Engineer: The target is a bacterial sensory rhodopsin transducer: MTKHGAKIWYFVDGYLPEKIGSGPMEAHEALMILNPNAAAATVLLDFYFENKDPVKGIEVIVGAERVRALRLDHPGDIGDLKIPSLTQYSLRLRSDVDVVAQFGRLDTTQVNMAYYSCAGFCTSSENNEANK

The starting antibody Fv, numbered sequentially along each chain, is: VH: DVQLQESGPSLVKPSQTLSLTCSVTGDTRDLLSWSWIRKFPGNRLEYMGYVFTGIKARYNPSLKSRISITRDTSKNQYYLDLNSVTTEDTATYYCANRHGEYWGQGTLVTVSA VL: DIVLTQSPATLSVTPGNSVSLSCRASQSIGRALHWYQQKSHESPRLLIKAASQRTSGIPSRFSGSGSGTDFTLSINSVETEDFGMYFCQQAADAIFTFGGGTKLEIK

Here is the predicted structure of the unmutated complex.
């Protein structure tokens, strides 16, 4: 029968916008993680960059039957990692239980703003590749 | 079919480090988190902690400065190290996957002078 | 920390009668509650996950109920092989703590 999500997710197009504008909405990117299981999920986030080594193994706990919304522009949400604006990065999510994840960006550099949402790519391959 | 087997010493002296190995066989492709649990005389269970993929471990706060759980994925083994043991650490030690679907047989460790 | 309190500590029953075992959480854990059976000289066995879902091979005389803070394991028509220890375990948080256990023994 159909699984509810996956243990491995990729979101390949991170690019934090500049925080420009005078309106009430702040430019940002967010990772949303839904844990529909009746057991807490342990999640590791791995960040990949164009010109430096990846930062791997940032831990996030998503409680049983809970959601987490993580701000990629808030270092406190991602293990004190600081991602500069206008820097291309990609994100891999590894979870010990199946989760559902989604990525979004709000860009406020134009008055009418732009929102980008990505469902990502997930995989069910568990042959130790998740450890690398 | 997944099988777990604990191994290590049955007798450890106070102040020493208790070191146990869990050997895992079978299809573990969906099992990424591995835990240690112990049962005291008097039938009380304590969840000691777990390791996720050999990278990140979490421990029961009651043990935090004394416990280490690690994994060697090349050997399909994971380990418990419990430092500075006392007679109160005498228990049957079990390895299990985090969600409790598979358990080892358990190994009794006695801490005695 | 989430504390689970099981009651009673010991429950004596004549085979054929039915019993209920209680587990109470110090804060709401939704459905994130598991029940284990441990017979003499055996490893713990997962009976019920997610408060009410029997695992494969568990007889229908076992049932779980409750959510939030109050949970019950019921055994209809207790059989002689059912005697032993019963533990609840919370799975709502990273460290999956156990309750103190209930010993089910022959009256």
């Amino acid at each position: 029968m159909t699984k509810h999500g996956a243990k491995i997710w990729y979101f390949v197009d991170g690019y934090l916008p500049e925080k420009i504008g005078s309106g009430p909405m702040e430019a940002h990117e967010a990772l949303m993680i839904l844990n529909p299981n009746a057991a807490a999920a342990t999640v590791l986030l791995d960040f990949y960059f164009e010109n430096k080594d990846p930062v791997k193994g940032i831990e996030v706990i998503v409680g049983a039957e809970r959601v987490r919304a993580l701000r990629l522009d808030h270092p406190g949400d991602i293990g004190d990692l600081k991602i500069p604006s206008l820097t291309q990065y990609s994100l891999r999510l590894r979870s010990d239980v199946d989760v559902v994840a989604q990525f979004g960006r709000l860009d406020t550099t134009q008055v009418n703003m732009a929102y980008y949402s990505c469902a990502g790519f997930c995989t069910s391959s568990e042959n130790n590749e998740a450890n690398k | 079919d997944v099988q777990l087997q604990e191994s290590g010493p049955s007798l450890v002296k106070p102040s020493q480090t208790l070191s146990l190995t869990c050997s895992v066989t079978g299809d573990t492709r969906d099992l990424l988190s591995w835990s240690w649990i112990r049962k005291f005389p008097g039938n009380r269970l304590e969840y000691m902690g777990y390791v996720f993929t050999g990278i990140k471990a979490r421990y029961n706060p009651s043990l935090k400065s004394r416990i280490s759980i690690t994994r060697d994925t090349s050997k399909n083994q994971y380990y418990l190290d419990l430092n500075s043991v006392t007679t109160e650490d005498t228990a049957t030690y079990y390895c299990a996957n985090r969600h409790g679907e598979y358990w080892g047989q358990g190994t009794l460790v006695t801490v005695s002078a | 920390d989430i504390v689970l309190t099981q009651s009673p500590a010991t429950l004596s029953v004549t085979p054929g009668n039915s019993v209920s075992l209680s587990c109470r959480a110090s804060q709401s854990i939704g459905r994130a509650l598991h029940w284990y059976q441990q017979k003499s000289h055996e490893s713990p066995r997962l009976l019920i996950k997610a408060a009410s879902q029997r695992t494969s091979g568990i007889p229908s005389r076992f049932s779980g109920s409750g959510s939030g803070t109050d949970f019950t394991l019921s055994i209809n028509s207790v059989e002689t092989e059912d005697f032993g220890m019963y533990f609840c375990q919370q799975a709502a948080d990273a460290i999956f703590t156990f309750g103190g256990g209930t010993k089910l023994e022959i009256k």

All structures and binding effects here are predictions from computer models, not measurements.

The first round is heavy-chain S33F, in CDR-H1. What happens?

Analyst: Ser33 lies against target Asp96 and hydrogen-bonds to it. With phenylalanine, the design is a far poorer predicted binder and has no reliable pose. The ring cannot supply that bond and probably crowds the site. The starting design remains our reference.

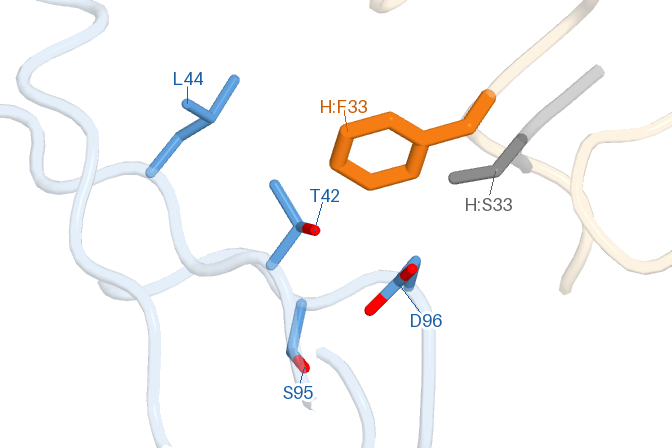
Heavy-chain S33F near target Thr42, Leu44, Ser95 and Asp96, with the old side chain gray, the new one orange and target residues blue. In every panel, a dashed line is a polar contact in that particular model; the discussion ignores those that don't recur across predictions.

Engineer: What about heavy-chain R98I, in CDR-H3?

Analyst: Arg98 forms a salt bridge with target Asp96 and a hydrogen bond with target Thr42. Isoleucine makes a much poorer predicted binder, so arginine stays. The variant cannot be placed with confidence, plausibly because a short hydrocarbon replaces neither polar interaction.

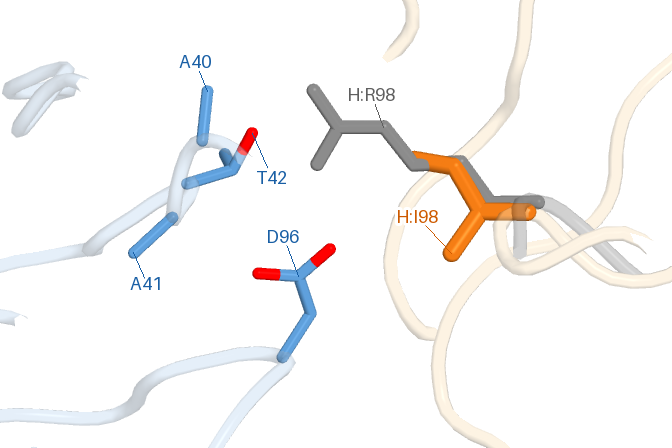
Heavy-chain R98I, laid onto the reference pose, beside target Ala40, Thr42 and Asp96.

Engineer: How does heavy-chain R58Y fare, in CDR-H2?

Analyst: Arg58 pairs with the charge of target Glu59 and touches target Ile61. The tyrosine version is a better predicted binder and becomes the reference. Tyr58 hydrogen-bonds to Glu59 and rests against both it and target Thr42. Heavy-chain Lys56 now makes the salt bridge to Glu59, and heavy-chain Arg98 gains a hydrogen bond to the backbone of target Ala40. The ring seems to add useful packing while its hydroxyl still satisfies the carboxylate.

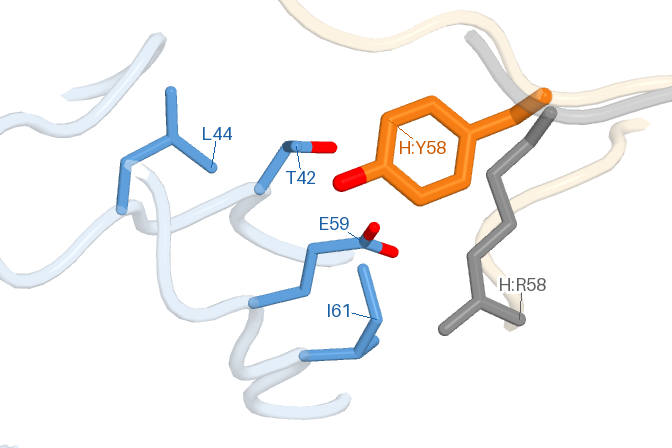
Heavy-chain R58Y with target Thr42, Leu44, Glu59 and Ile61.

Engineer: In the same loop, what does heavy-chain F52L do?

Analyst: Phe52 spreads across target Thr42, Val43, Leu44, Arg94, Ser95 and Asp96. Leucine gives a far poorer predicted binder and is dropped. No dependable pose emerges. Although leucine is hydrophobic, it probably lacks the broad, flat face needed to cover this patch.

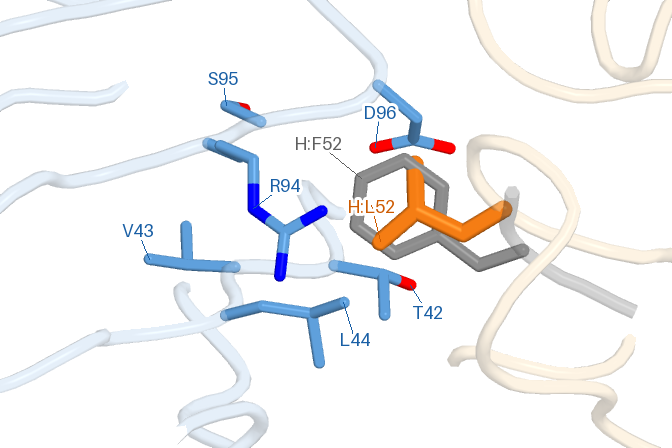
Heavy-chain F52L among target Thr42 to Leu44 and Arg94 to Asp96.

Engineer: And heavy-chain K56V, also in CDR-H2?

Analyst: Lys56 touches target Leu44, Gly57 and Glu59, with that salt bridge to Glu59. This edit yields a better predicted binder and is carried forward. Valine gives up the bridge but still meets Leu44 and Glu59. Heavy-chain Tyr58 shifts its packing from Glu59 to target Ile61, keeping its hydrogen bond, and heavy-chain Phe52 loses touch with target Val43. A compact nonpolar group may suit Leu44, and an exposed salt bridge often contributes little because water competes for both charges.

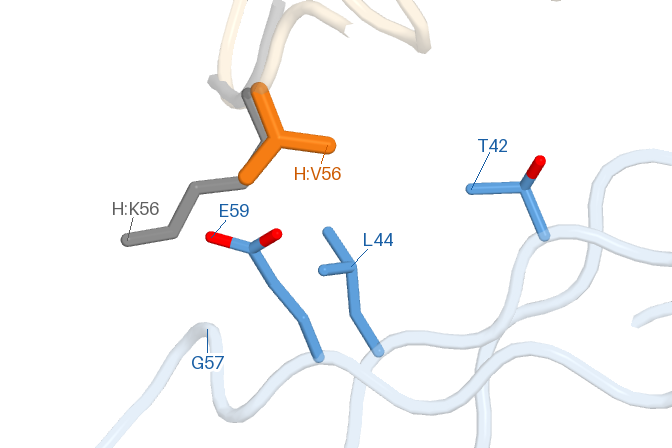
Heavy-chain K56V beside target Leu44, Gly57 and Glu59.

Engineer: This round is light-chain Q53E, in CDR-L2. What follows?

Analyst: Gln53 has no lasting contact with the target. The variant is about as good a predicted binder as the reference, which stands. Glutamate finds no partner either, probably explaining the indifference. A hydrogen bond from heavy-chain Asp30 to target Ser125 disappears at no evident cost.

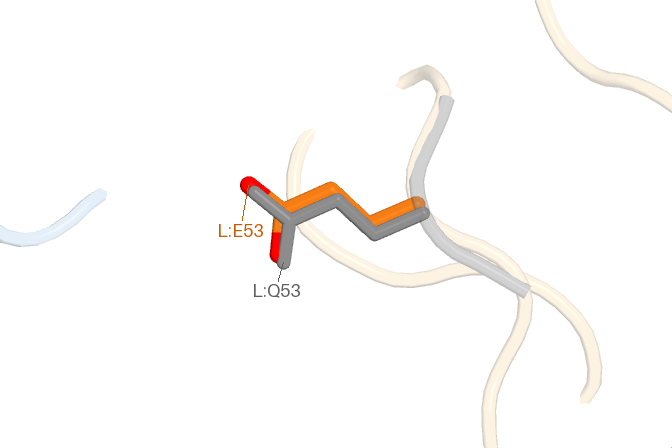
Light-chain Q53E, with no target residue near enough to draw.

Engineer: What comes of light-chain A91G, in CDR-L3?

Analyst: Ala91 sits against target Ala39, and its backbone hydrogen-bonds to that of target Ala40. Glycine leaves the design neither a better nor a poorer predicted binder, so alanine stays. The Ala39 contact goes, but the backbone bond, which needs no side chain, survives. Light-chain His34 also comes against target Ala38 and bonds to its backbone, perhaps compensating.

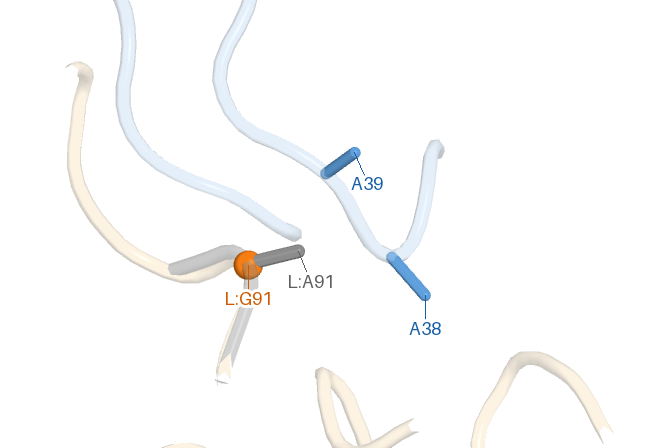
Light-chain A91G next to target Ala38 and Ala39.

Engineer: How about heavy-chain R98P?

Analyst: In the current reference, Arg98 links target Asp96, Thr42 and the Ala40 backbone. The result is a far poorer predicted binder, and it is set aside. Proline makes no persistent target contact, and heavy-chain Tyr50 stops packing against Thr42, though heavy-chain Tyr58 regains packing with target Glu59. Proline may distort the loop, but isoleucine also fares badly, so losing arginine's polar network is the likelier shared cause.

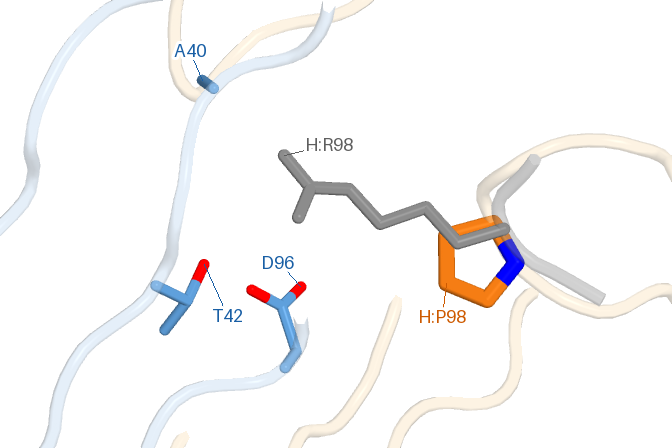
Heavy-chain R98P with target Ala40, Thr42 and Asp96.

Engineer: What is the effect of light-chain R31N, in CDR-L1?

Analyst: Arg31 engages target Glu65 through packing, a salt bridge and a backbone hydrogen bond. Asparagine gives a comparable predicted binder, and the reference is unchanged. Asn31 still touches Glu65 and hydrogen-bonds to it, suggesting that a neutral polar partner is enough here.

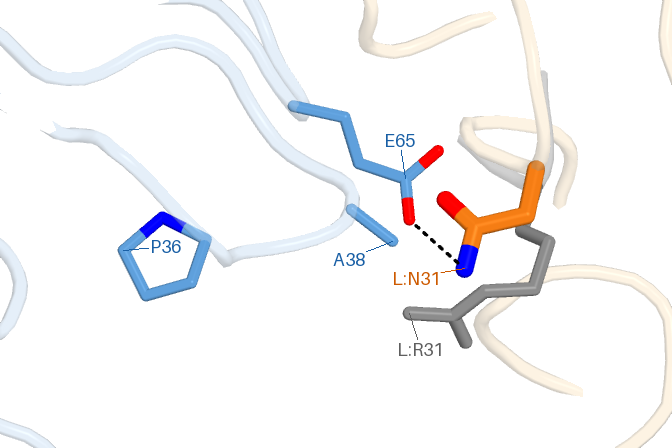
Light-chain R31N near target Pro36, Ala38 and Glu65.

Engineer: Heavy-chain Y58R restores the starting residue, now alongside Val56. How does it compare?

Analyst: Tyr58 contacts target Thr42 and Ile61 and hydrogen-bonds to target Glu59. Reverting makes a poorer predicted binder, so tyrosine is kept. Arginine recovers the Glu59 salt bridge and touches Ile61, but misses Thr42. Heavy-chain Arg98 loses its bond to target Ala40, and heavy-chain Phe52 its contact with target Arg94. The tyrosine may therefore help seat the surrounding interface.

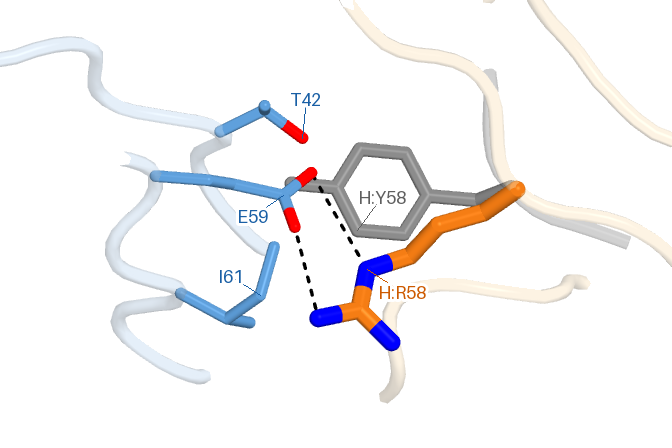
Heavy-chain Y58R beside target Thr42, Glu59 and Ile61.

Engineer: And heavy-chain Y58K?

Analyst: It replaces the same tyrosine contacts with target Thr42, Glu59 and Ile61. This design is a far poorer predicted binder, and Tyr58 stays. Lysine bridges to Glu59 and reaches Ile61, but the Thr42 contact is gone, as are the bonds from heavy-chain Arg98 and Asp30 to target Ala40 and Ser125, respectively. Charge pairing again appears no substitute for the ring. The contacts do not clearly explain why lysine costs more than arginine.

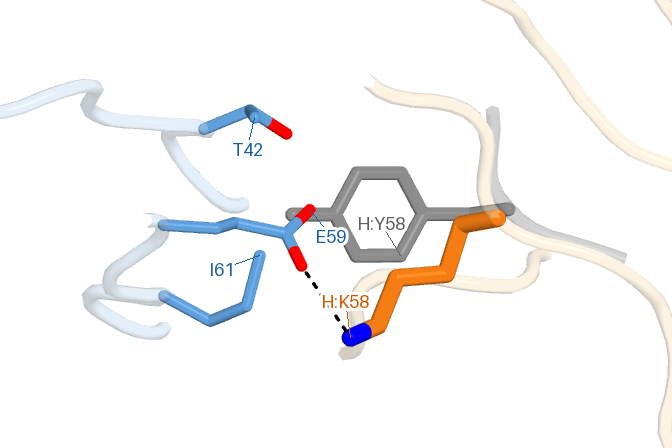
Heavy-chain Y58K with target Thr42, Glu59 and Ile61.

Engineer: What happens with heavy-chain Y50Q, in CDR-H2?

Analyst: Tyr50 both leans on target Thr42 and hydrogen-bonds to it. Glutamine produces a much poorer predicted binder and is not retained. It keeps the hydrogen bond without the packing, which suggests that the ring matters. Farther off, heavy-chain Thr53 picks up target Asn131, while heavy-chain Asp30 loses its bond to target Ser125.

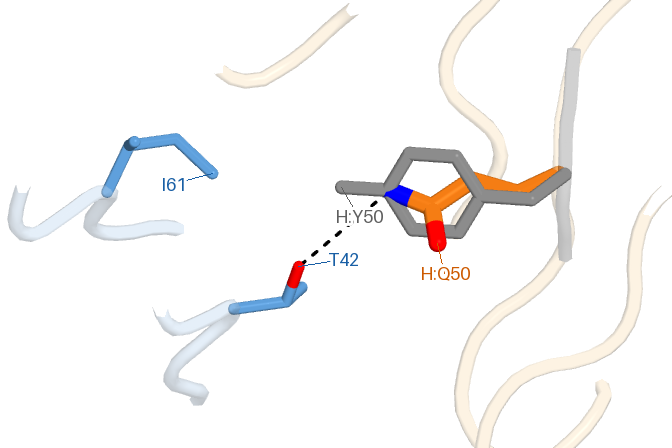
Heavy-chain Y50Q near target Thr42 and Ile61.

Engineer: What about heavy-chain Y50I?

Analyst: Tyrosine's bond and packing with target Thr42 are again at stake. The variant is a far poorer predicted binder, leaving the reference in place. Its pose is uncertain, but hydrophobicity without tyrosine's shape and hydroxyl appears insufficient.

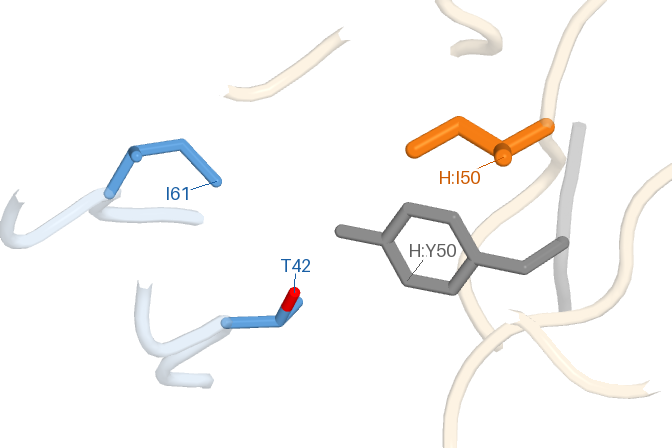
Heavy-chain Y50I beside target Thr42 and Ile61.

Engineer: And heavy-chain Y50P?

Analyst: This removes the same partner of target Thr42. A much poorer predicted binder results, so Tyr50 remains. There is no trustworthy pose to inspect. Proline offers neither an aromatic face nor a hydroxyl, and it may also strain the backbone.

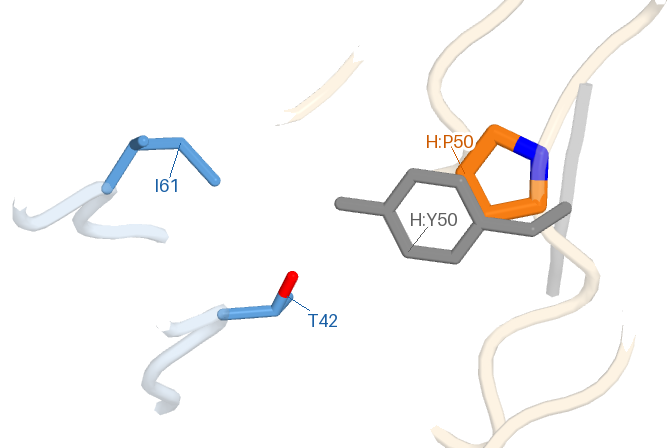
Heavy-chain Y50P, laid onto the reference pose, with target Thr42 and Ile61.

Engineer: How does heavy-chain F52K turn out?

Analyst: Phe52 now covers target Thr42, Leu44, Arg94, Ser95 and Asp96. With lysine, the Fv is a far poorer predicted binder, and the edit is discarded. Its placement is unreliable, despite a possible charge partner in Asp96. Together with the leucine result, this points to a need for broad aromatic packing.

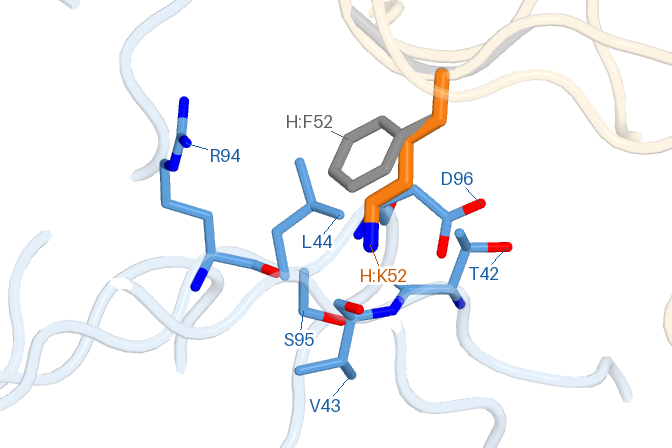
Heavy-chain F52K, laid onto the reference pose, among target Thr42 to Leu44 and Arg94 to Asp96.

Engineer: What does heavy-chain R29F do, in CDR-H1?

Analyst: Arg29 only grazes target Ser125. As a predicted binder the variant is essentially unchanged, and the reference holds. Phenylalanine brushes target Ser125 and Asn128, and heavy-chain Asp30 loses its Ser125 bond. The position is probably too peripheral for a ring to bury much surface.

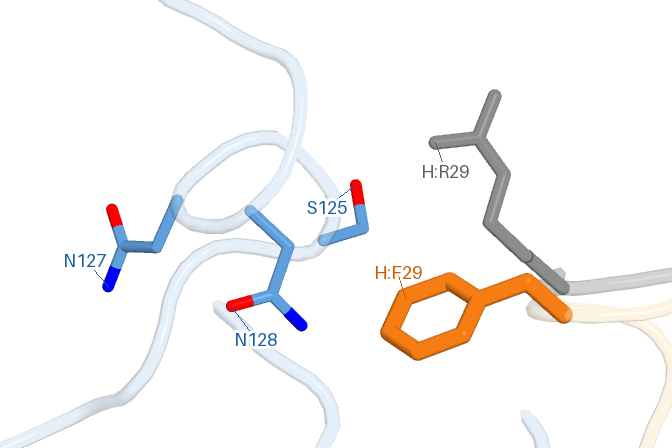
Heavy-chain R29F near target Ser125, Asn127 and Asn128.

Engineer: And heavy-chain H99F, in CDR-H3?

Analyst: His99 rests against target Val97. Phenylalanine makes a better predicted binder, which becomes the reference. It keeps Val97 and extends to target Ala39 and Asp96. Heavy-chain Ser33 gains packing with Asp96, heavy-chain Phe52 regains target Val43, and light-chain His34 bonds to the backbone of target Ala38. A larger, less polar ring likely fills the space between Ala39 and Val97 more fully.

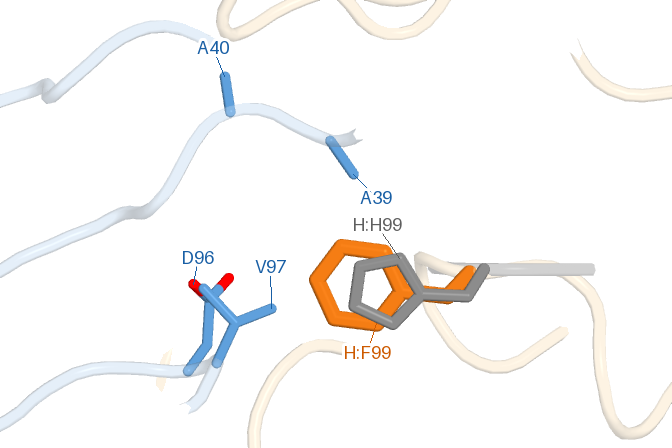
Heavy-chain H99F with target Ala39, Ala40, Asp96 and Val97.

Engineer: Which design is best overall?

Analyst: The one carrying heavy-chain R58Y, K56V and H99F. It is a far better predicted binder than the start, with a confidently modelled interface.

Its sequence is: VH: DVQLQESGPSLVKPSQTLSLTCSVTGDTRDLLSWSWIRKFPGNRLEYMGYVFTGIVAYYNPSLKSRISITRDTSKNQYYLDLNSVTTEDTATYYCANRFGEYWGQGTLVTVSA VL: DIVLTQSPATLSVTPGNSVSLSCRASQSIGRALHWYQQKSHESPRLLIKAASQRTSGIPSRFSGSGSGTDFTLSINSVETEDFGMYFCQQAADAIFTFGGGTKLEIK

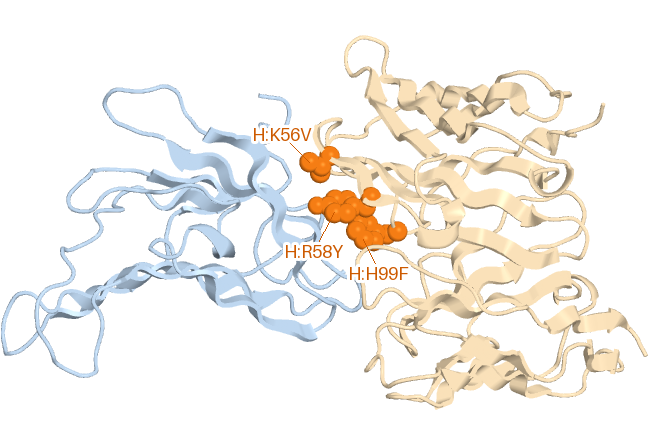
The whole final complex, with the target pale blue, the binder pale orange and side chains that differ from the start as orange spheres.

Engineer: So what does this target want from a binder?

Analyst: The predictions favor aromatic packing around a polar core at target Thr42 and Asp96. On the heavy chain, that means a small hydrogen-bonding serine at 33 and arginine at 98 to link those target residues. It also means tyrosine at 50 against Thr42, and phenylalanine at 52 across the neighboring strands. Heavy-chain 58 does best with tyrosine spanning target Thr42, Glu59 and Ile61, 56 with compact valine by target Leu44, and 99 with phenylalanine by target Ala39 and Val97.

Light-chain 31, 53 and 91 and heavy-chain 29 tolerate the edits tried, without predicted gain. Within the heavy chain, the predictions argue against a bulky ring at 33, removing Arg98, or giving up the rings at 50, 52 and 58, even when the replacement offers a hydrogen bond or a salt bridge.